Binder mutations at the surface of FosB

The target is the metallothiol transferase FosB from Hyphomicrobiales.

Target sequence: MDAPGINGIVETAVYVDDFASAHDFYGEFLGLRRVVEGERMHGYDVGPNQMLLVFRRGVCREDVESPYGMVPGHSTDGPSHFAFAISRSALIEWREYLEEKKVAISSEVRWPQGGVSLFFHDPFGNVVELATPGLWPNYQD

Starting minibinder sequence: GEEEVRRLLRLTEIALEMIKRKIREGKADRDIENLYEAMKEFYEKYKEIPTPAAIKVLRVMVRLYGMGLGFSNLDVNAVIRMR

The predicted pose of the binder on its target:
């Protein structure tokens, strides 16, 4: 019996220490549209079938019971990493935008297959990457 | 489809009853109270003739409740734009 299959990743969680700074970064600076706000989580629309869930650090350690079932607790103790997809044509504009907004580019990597990654940090030390096609064999023009 | 919408409406109804009980028992914070009021308003308005937009908003609210979350603000227009 083979695994039935997975169709992708529908959400990514990031852990933050305060929502105002998180929104300045993910909403205002990165341009993501916030859909919902609460005491424990703010949700952002990233694109088709994709959400960024911004959790206040430490508040979701416990399992949560609901009439629909149990949702296991989750948390991190340090910075994590994830990547957003950007078009190849947008790379120059992103570089200029990061400079204009005084967000330090920690690293720029030019991959052998022609893709480029821009690495920087959110206010909480999480490593944010903007990656063009030409990175992974399944992420191409 | 039509069956999926009926299931959503049933799940919404169940959520409303459970949240109402939590509020009566003093076990709901302000976020959960906001979720209750919004979900109740949308359910009552659209349960007979649900529109695609209303379905999408209800799905978000049922999802939030299933995660043990509520909200201080839900941007309905942003929800409708989700793809």
């Amino acid at each position: 019996m083979d695994a039935p299959g997975i169709n992708g990743i529908v959400e990514t969680a990031v852990y933050v220490d305060d929502f105002a700074s998180a929104h300045d970064f993910y909403g205002e600076f990165l341009g993501l549209r916030r859909v919902v706000e609460g005491e424990r989580m703010h949700g952002y629309d990233v694109g088709p079938n994709q959400m960024l869930l911004v959790f206040r650090r430490g508040v979701c350690r416990e399992d949560v019971e609901s009439p629909y079932g149990m949702v296991p607790g989750h948390s991190t103790d340090g910075p994590s990493h994830f990547a957003f997809a950007i078009s190849r044509s947008a790379l120059i504009e992103w570089r200029e935008y990061l400079e204009e907004k005084k967000v330090a580019i920690s690293s720029e990597v030019r991959w052998p297959q022609g893709g480029v990654s821009l690495f920087f940090h959110d206010p909480f030390g999480n490593v944010v990457e903007l990656a063009t096609p030409g990175l992974w064999p399944n992420y191409q023009d | 489809g039509e069956e999926e919408v009926r299931r959503l409406l049933r799940l919404t109804e169940i959520a409303l009853e459970m949240i109402k009980r939590k509020i009566r028992e003093g076990k709901a914070d302000r976020d959960i109270e906001n979720l209750y009021e919004a979900m109740k308003e949308f359910y009552e308005k659209y349960k007979e003739i649900p529109t695609p937009a209303a379905i999408k908003v209800l799905r978000v609210m049922v999802r939030l409740y299933g995660m043990g979350l509520g909200f201080s603000n839900l941007d309905v227009n942003a929800v409708i734009r989700m793809r």

All structures and binding effects described here are computed predictions rather than measurements.

Candidate 1 carries the binder mutation Met82Ile and is predicted to bind better than the starting design. From its loop, methionine touches target Val35 and Met51, whereas isoleucine keeps only Val35. Elsewhere, binder Ile14 meets target Pro67, and binder Ser72 adds a hydrogen bond to the backbone of target Glu37, so the benefit may be indirect. This candidate becomes the reference, the best design so far, on which new mutations are made and judged.

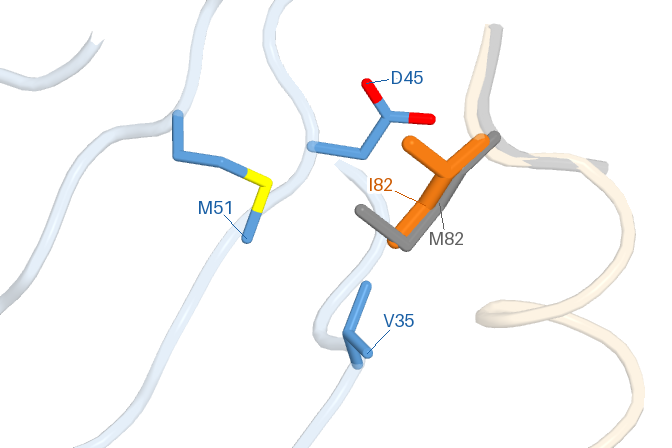
Met82Ile is shown with the old side chain gray, the new one orange, and target Val35, Asp45 and Met51 blue. Each close-up shows one of several predicted models, with close polar atoms joined by dashes; the text counts only contacts that most of the models share.

Candidate 2 combines Asp31Lys, Phe71Trp and Arg81Trp, and is predicted to bind far worse. In the reference, binder Asp31 and Arg81 lie near like charges, target Glu39 and Arg33 respectively, while binder Phe71 rests against target Val36. Relieving repulsion sounds helpful, but the candidate cannot be placed reliably on the target, and no single mutation can be blamed.

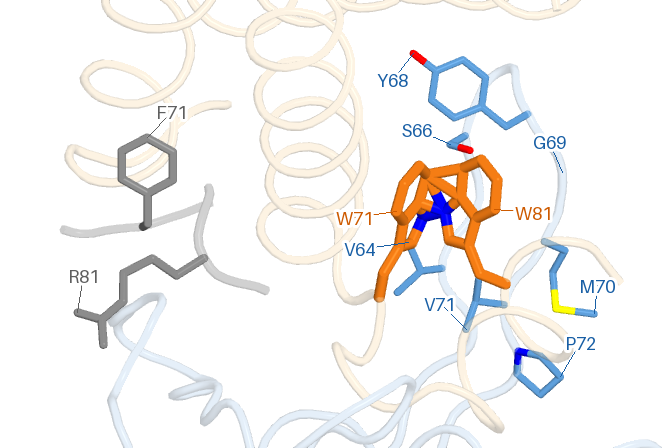
Arg81Trp and Phe71Trp are overlaid on the earlier pose, with target residues including Val64, Tyr68 and Val71.

Candidate 3 brings Tyr65Met, Ser72His and Leu74Met, and the predicted effect is strongly negative. Position 65, in the binder's third helix, keeps target Pro67 but loses Tyr68. In the binder's strand, His72 retains backbone pairing with target Glu37 but trades serine's additional hydrogen bond for packing against Glu37 and Gly38. Binder Met74 only grazes target Val36, where leucine sat snugly. Any of these changes could contribute.

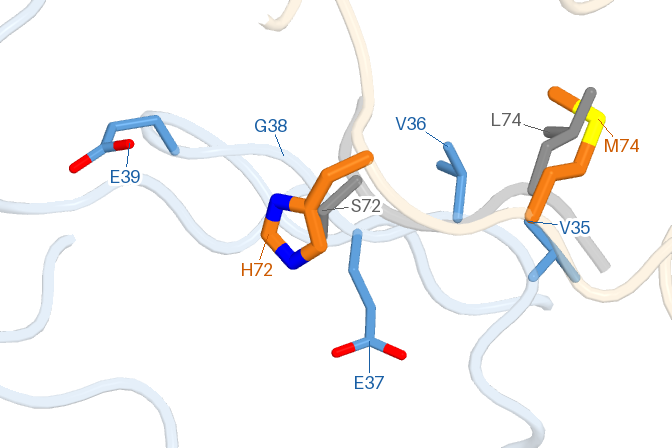
Ser72His and Leu74Met appear beside target Val35 through Glu39.

Candidate 4, with Leu11Phe, Phe71Asn and Ser72His, is computed to be highly unfavorable. The original binder residues engage target Tyr68, Val36 and Glu37, respectively. Putting polar asparagine against a valine is plausibly costly, but no dependable bound structure emerges to separate the three effects.

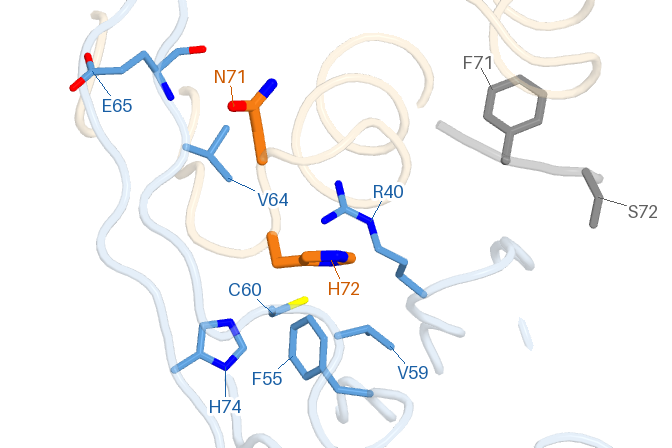
Ser72His and Phe71Asn are superimposed on the earlier pose, with target residues including Arg40, Phe55 and Val64.

Candidate 5, Leu69Met, leaves predicted binding about the same. Both side chains reach from a binder loop to target Arg40 and Met41. Methionine also extends to target Phe55, and binder Leu64 picks up target Val36. The added contacts bring no clear advantage, and leucine stays.

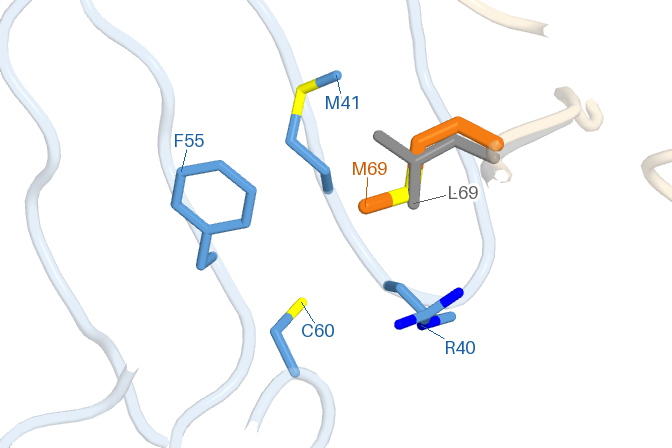
Leu69Met is drawn with target Arg40, Met41, Phe55 and Cys60.

Candidate 6, Leu69Ile, is predicted to diminish binding. Isoleucine still touches target Arg40 and Met41, so the contacts do not explain the loss. Perhaps branching next to the backbone suits this loop less well than the shapes of leucine and methionine.

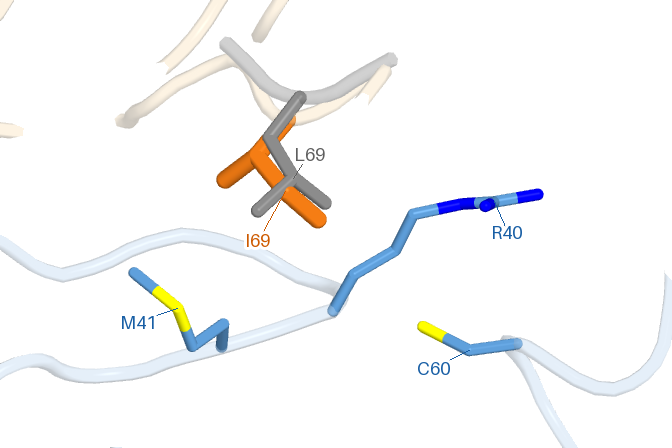
Leu69Ile is drawn with target Arg40, Met41 and Cys60.

Candidate 7, Met18Phe, is predicted to boost binding greatly. This position in the binder's first helix lies against target Pro67 both before and after. Aromatic rings often stack well on proline, and phenylalanine has less flexibility to lose than methionine, so a better fit to the same partner is a likely explanation. This is the new reference.

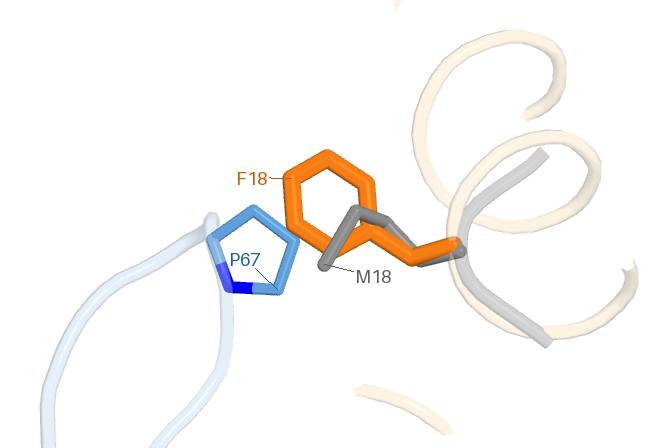
Met18Phe appears beside target Pro67.

Candidate 8, Leu11Tyr, is predicted to bind worse. Either residue, in the binder's first helix, packs against target Tyr68 and hydrogen-bonds to it through the backbone. The unchanged contacts offer no explanation, although a larger ring may fit less comfortably here.

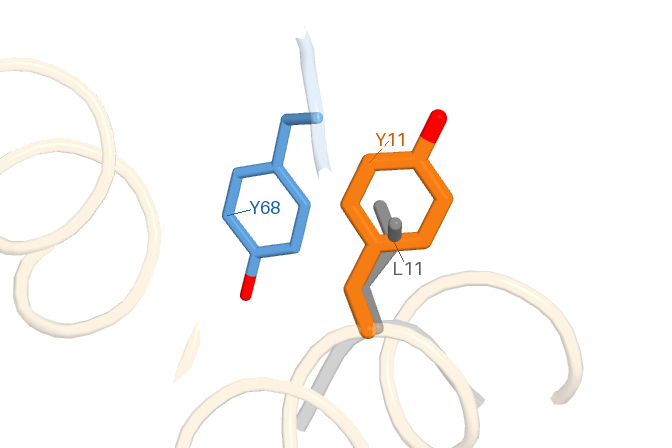
Leu11Tyr appears beside target Tyr68.

Candidate 9, Val79Met, has a strongly negative predicted effect. Valine in the binder's fourth helix sits against target Val35, while the methionine version has no trustworthy placement. Since this is a lone mutation, a reasonable inference is that the site has little room for a longer side chain.

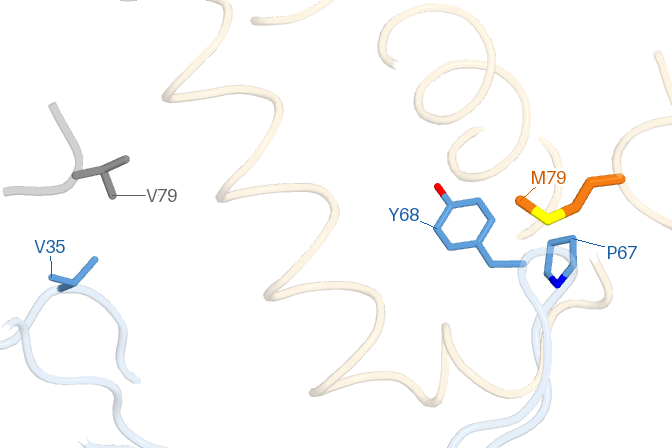
Val79Met is overlaid on the earlier pose, with target Val35, Pro67 and Tyr68.

Candidate 10, Ile19His, is computed to be roughly neutral. Neither residue, in the binder's first helix, makes lasting contact with the target. Nearby, binder Ala15 replaces Ile14 against target Pro67, binder Phe18 gains target Glu65 and Ser66, and binder Tyr65 loses target Tyr68. These shifts may offset one another, and Ile19 is retained.

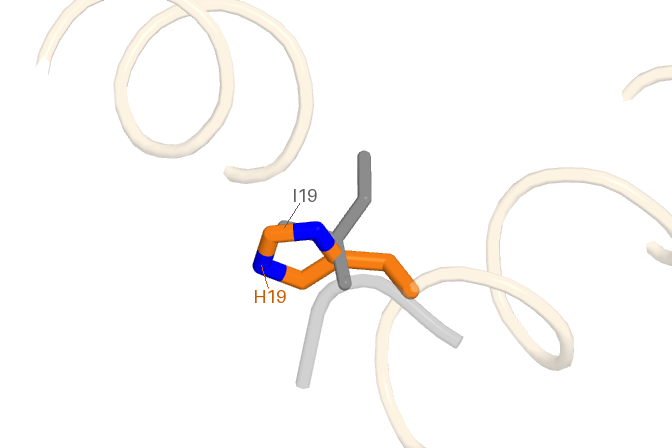
Ile19His is shown with no target residue close enough to draw.

Candidate 11, Gly66Gln, is predicted to diminish binding sharply. Glycine in the binder's third helix just brushes target Val64, Ser66, Tyr68 and Val71. Glutamine packs against that tyrosine and binder Ala15 gains a backbone hydrogen bond to it, but binder Val62 loses its hold on it. The added side chain probably disturbs a close fit that glycine allows.

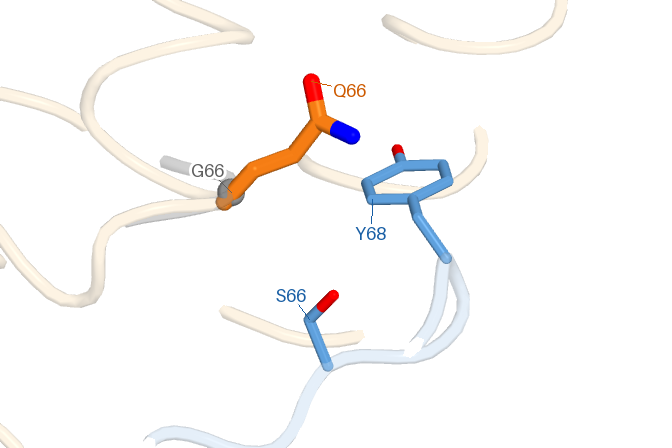
Gly66Gln is drawn with target Ser66 and Tyr68.

Candidate 12 joins Leu69Arg, Asn73Gly and Ala78Ile, and is predicted to bind far worse. No reliable complex results, but the old contacts suggest three hazards. Binder Arg69 would bring positive charge toward target Arg40, Gly73 removes a side chain that hydrogen-bonds to target Glu37, and Ile78 adds bulk against target Arg33 and Val35. Their separate costs are unknown.

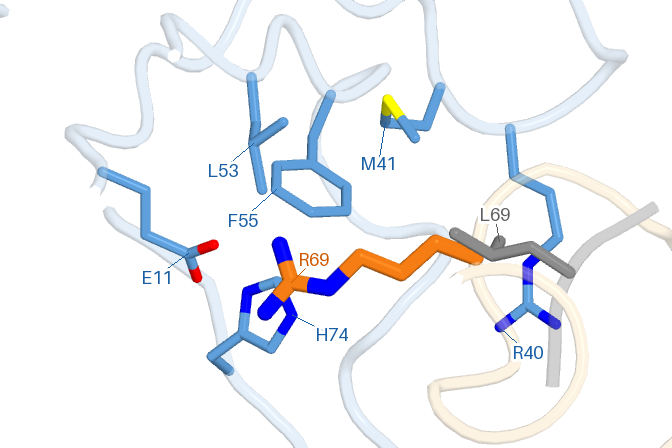
Leu69Arg is superimposed on the earlier pose, with target residues including Glu11, Arg40, Met41 and Phe55.

Candidate 13 repeats Leu69Met, now alongside Phe18, and predicted binding is essentially unchanged. Methionine again adds target Phe55 to Arg40 and Met41, and binder Leu64 again meets target Val36. The two side chains appear interchangeable in both backgrounds, and the reference keeps leucine.

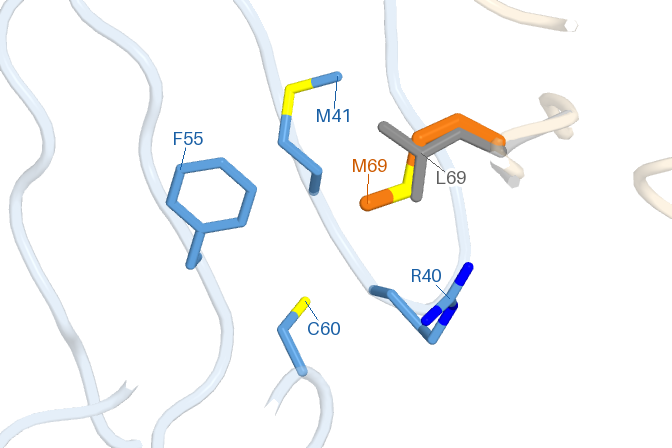
Leu69Met appears with target Arg40, Met41, Phe55 and Cys60.

Candidate 14 combines Tyr65Ala, Asp75Asn and Ile82Met, and the predicted effect is positive. Binder Ala65 keeps target Pro67 while giving up Ser66 and Tyr68. Binder Asn75 drops a negative charge but preserves the loop's backbone pairing and packing with target Val35, and binder Met82 regains target Met51. Binder Phe18 also spreads onto target Glu65 and Ser66, while binder Ala15 takes over from Ile14 at target Pro67.

All three mutations enter the reference, though none can take individual credit. In particular, the reverse change at position 82 is computed to be favorable in candidate 1, so methionine may depend on its companions or simply be carried along by them.

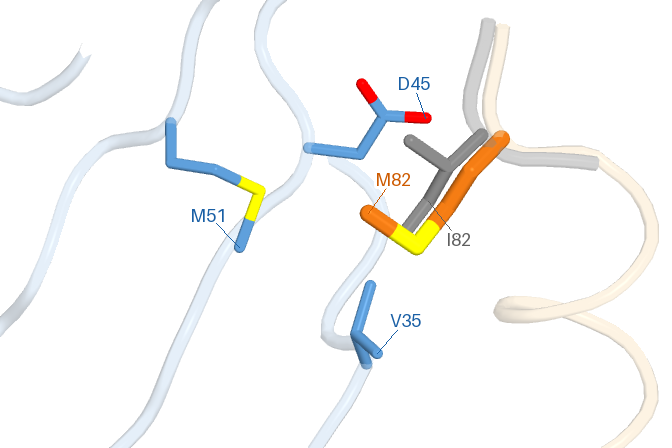
Ile82Met is drawn with target Val35, Asp45 and Met51.

Candidate 15, with Thr12Val, Phe18Met and Asn75Asp, is computed to be very unfavorable. In the reference, binder Thr12 skims target Tyr68, Phe18 covers target Glu65 through Pro67, and Asn75 pairs with target Val35. The candidate finds no convincing bound arrangement. Candidate 7 makes the missing ring a natural suspect, but Met18 and Asp75 both occur in earlier modelled complexes, so context probably matters too.

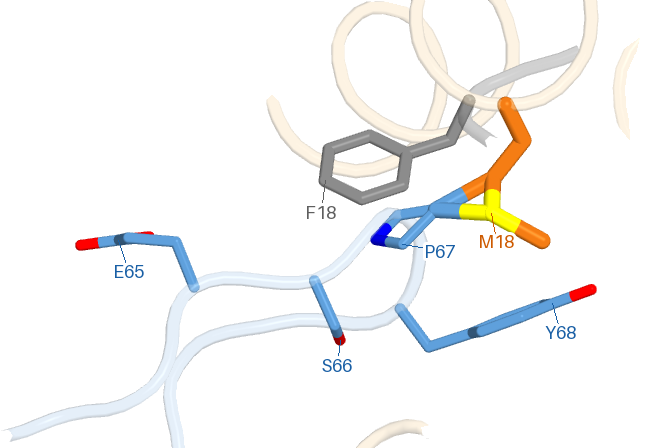
Phe18Met appears beside target Glu65, Ser66, Pro67 and Tyr68.

Candidate 16 carries Leu11Val, Leu74Phe and Arg83Lys, and is predicted to bind worse. Binder Val11 preserves the contacts with target Tyr68. However, Phe74 loosens the binder strand's packing on target Val36, and the binder's terminal Lys83 scarcely reaches target Pro48, where arginine rested. Either loosening could matter, and an effect of the smaller Val11 cannot be excluded.

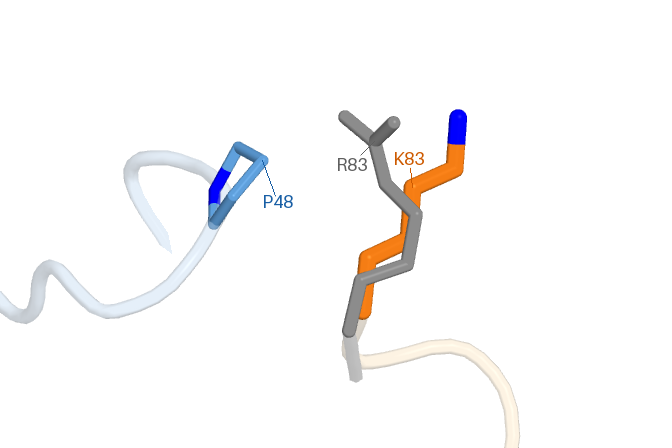
Arg83Lys is drawn with target Pro48.

Candidate 17, Arg81Ser, makes no appreciable difference to predicted binding. Arginine in the binder's fourth helix lies against target Arg33 despite their shared charge, whereas serine hydrogen-bonds to it. Better electrostatics may be balanced by lost packing, and the reference stands.

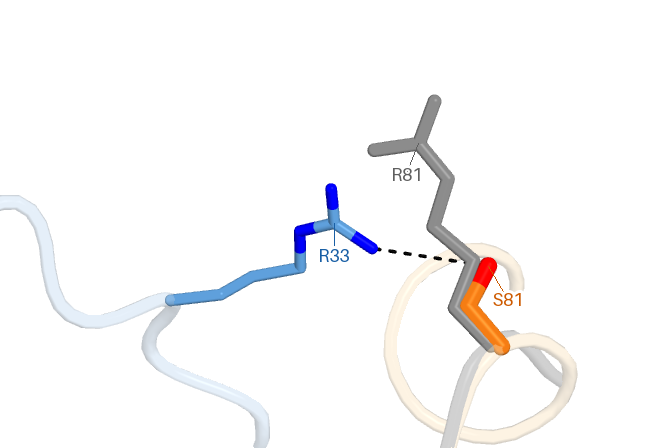
Arg81Ser appears beside target Arg33.

The best design overall is candidate 14, which has a confidently modelled interface and is predicted to bind far better than the start. Its net mutations are Met18Phe, Tyr65Ala and Asp75Asn, since position 82 has returned to methionine.

Final sequence: GEEEVRRLLRLTEIALEFIKRKIREGKADRDIENLYEAMKEFYEKYKEIPTPAAIKVLRVMVRLAGMGLGFSNLNVNAVIRMR

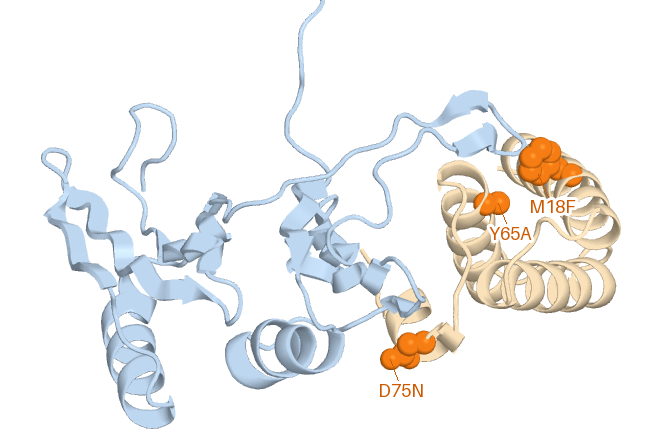
The final complex shows the target in pale blue and the binder in pale orange, with Met18Phe, Tyr65Ala and Asp75Asn as orange spheres.

The predictions favor a binder that fits closely around target Pro67 and Tyr68. The clearest preference is for phenylalanine at binder position 18, against the proline. Binder Leu11, Ile14 and Val62 supply aliphatic packing on the tyrosine, and glycine is strongly preferred to glutamine at position 66. Alanine can suffice at position 65, at least with its accompanying mutations.

Along target Val35 to Glu37, the favored designs keep backbone pairing through binder positions 72, 73 and 75, supported by hydrophobic Phe71 and Leu74 and compact Ala78 and Val79. Several of these are changed only in groups, so their individual needs are less certain. Binder position 69 suits leucine or methionine against target Arg40 and Met41, and position 82 accommodates isoleucine or methionine. The salt bridge from binder Arg63 to target Glu11 is present in the final design but untested.

The predictions argue against extra bulk at binder positions 11, 66 and 79, isoleucine at 69, and combinations that loosen the strand's packing. They show no clear reward for merely reaching target Phe55 or removing the like charge beside target Arg33.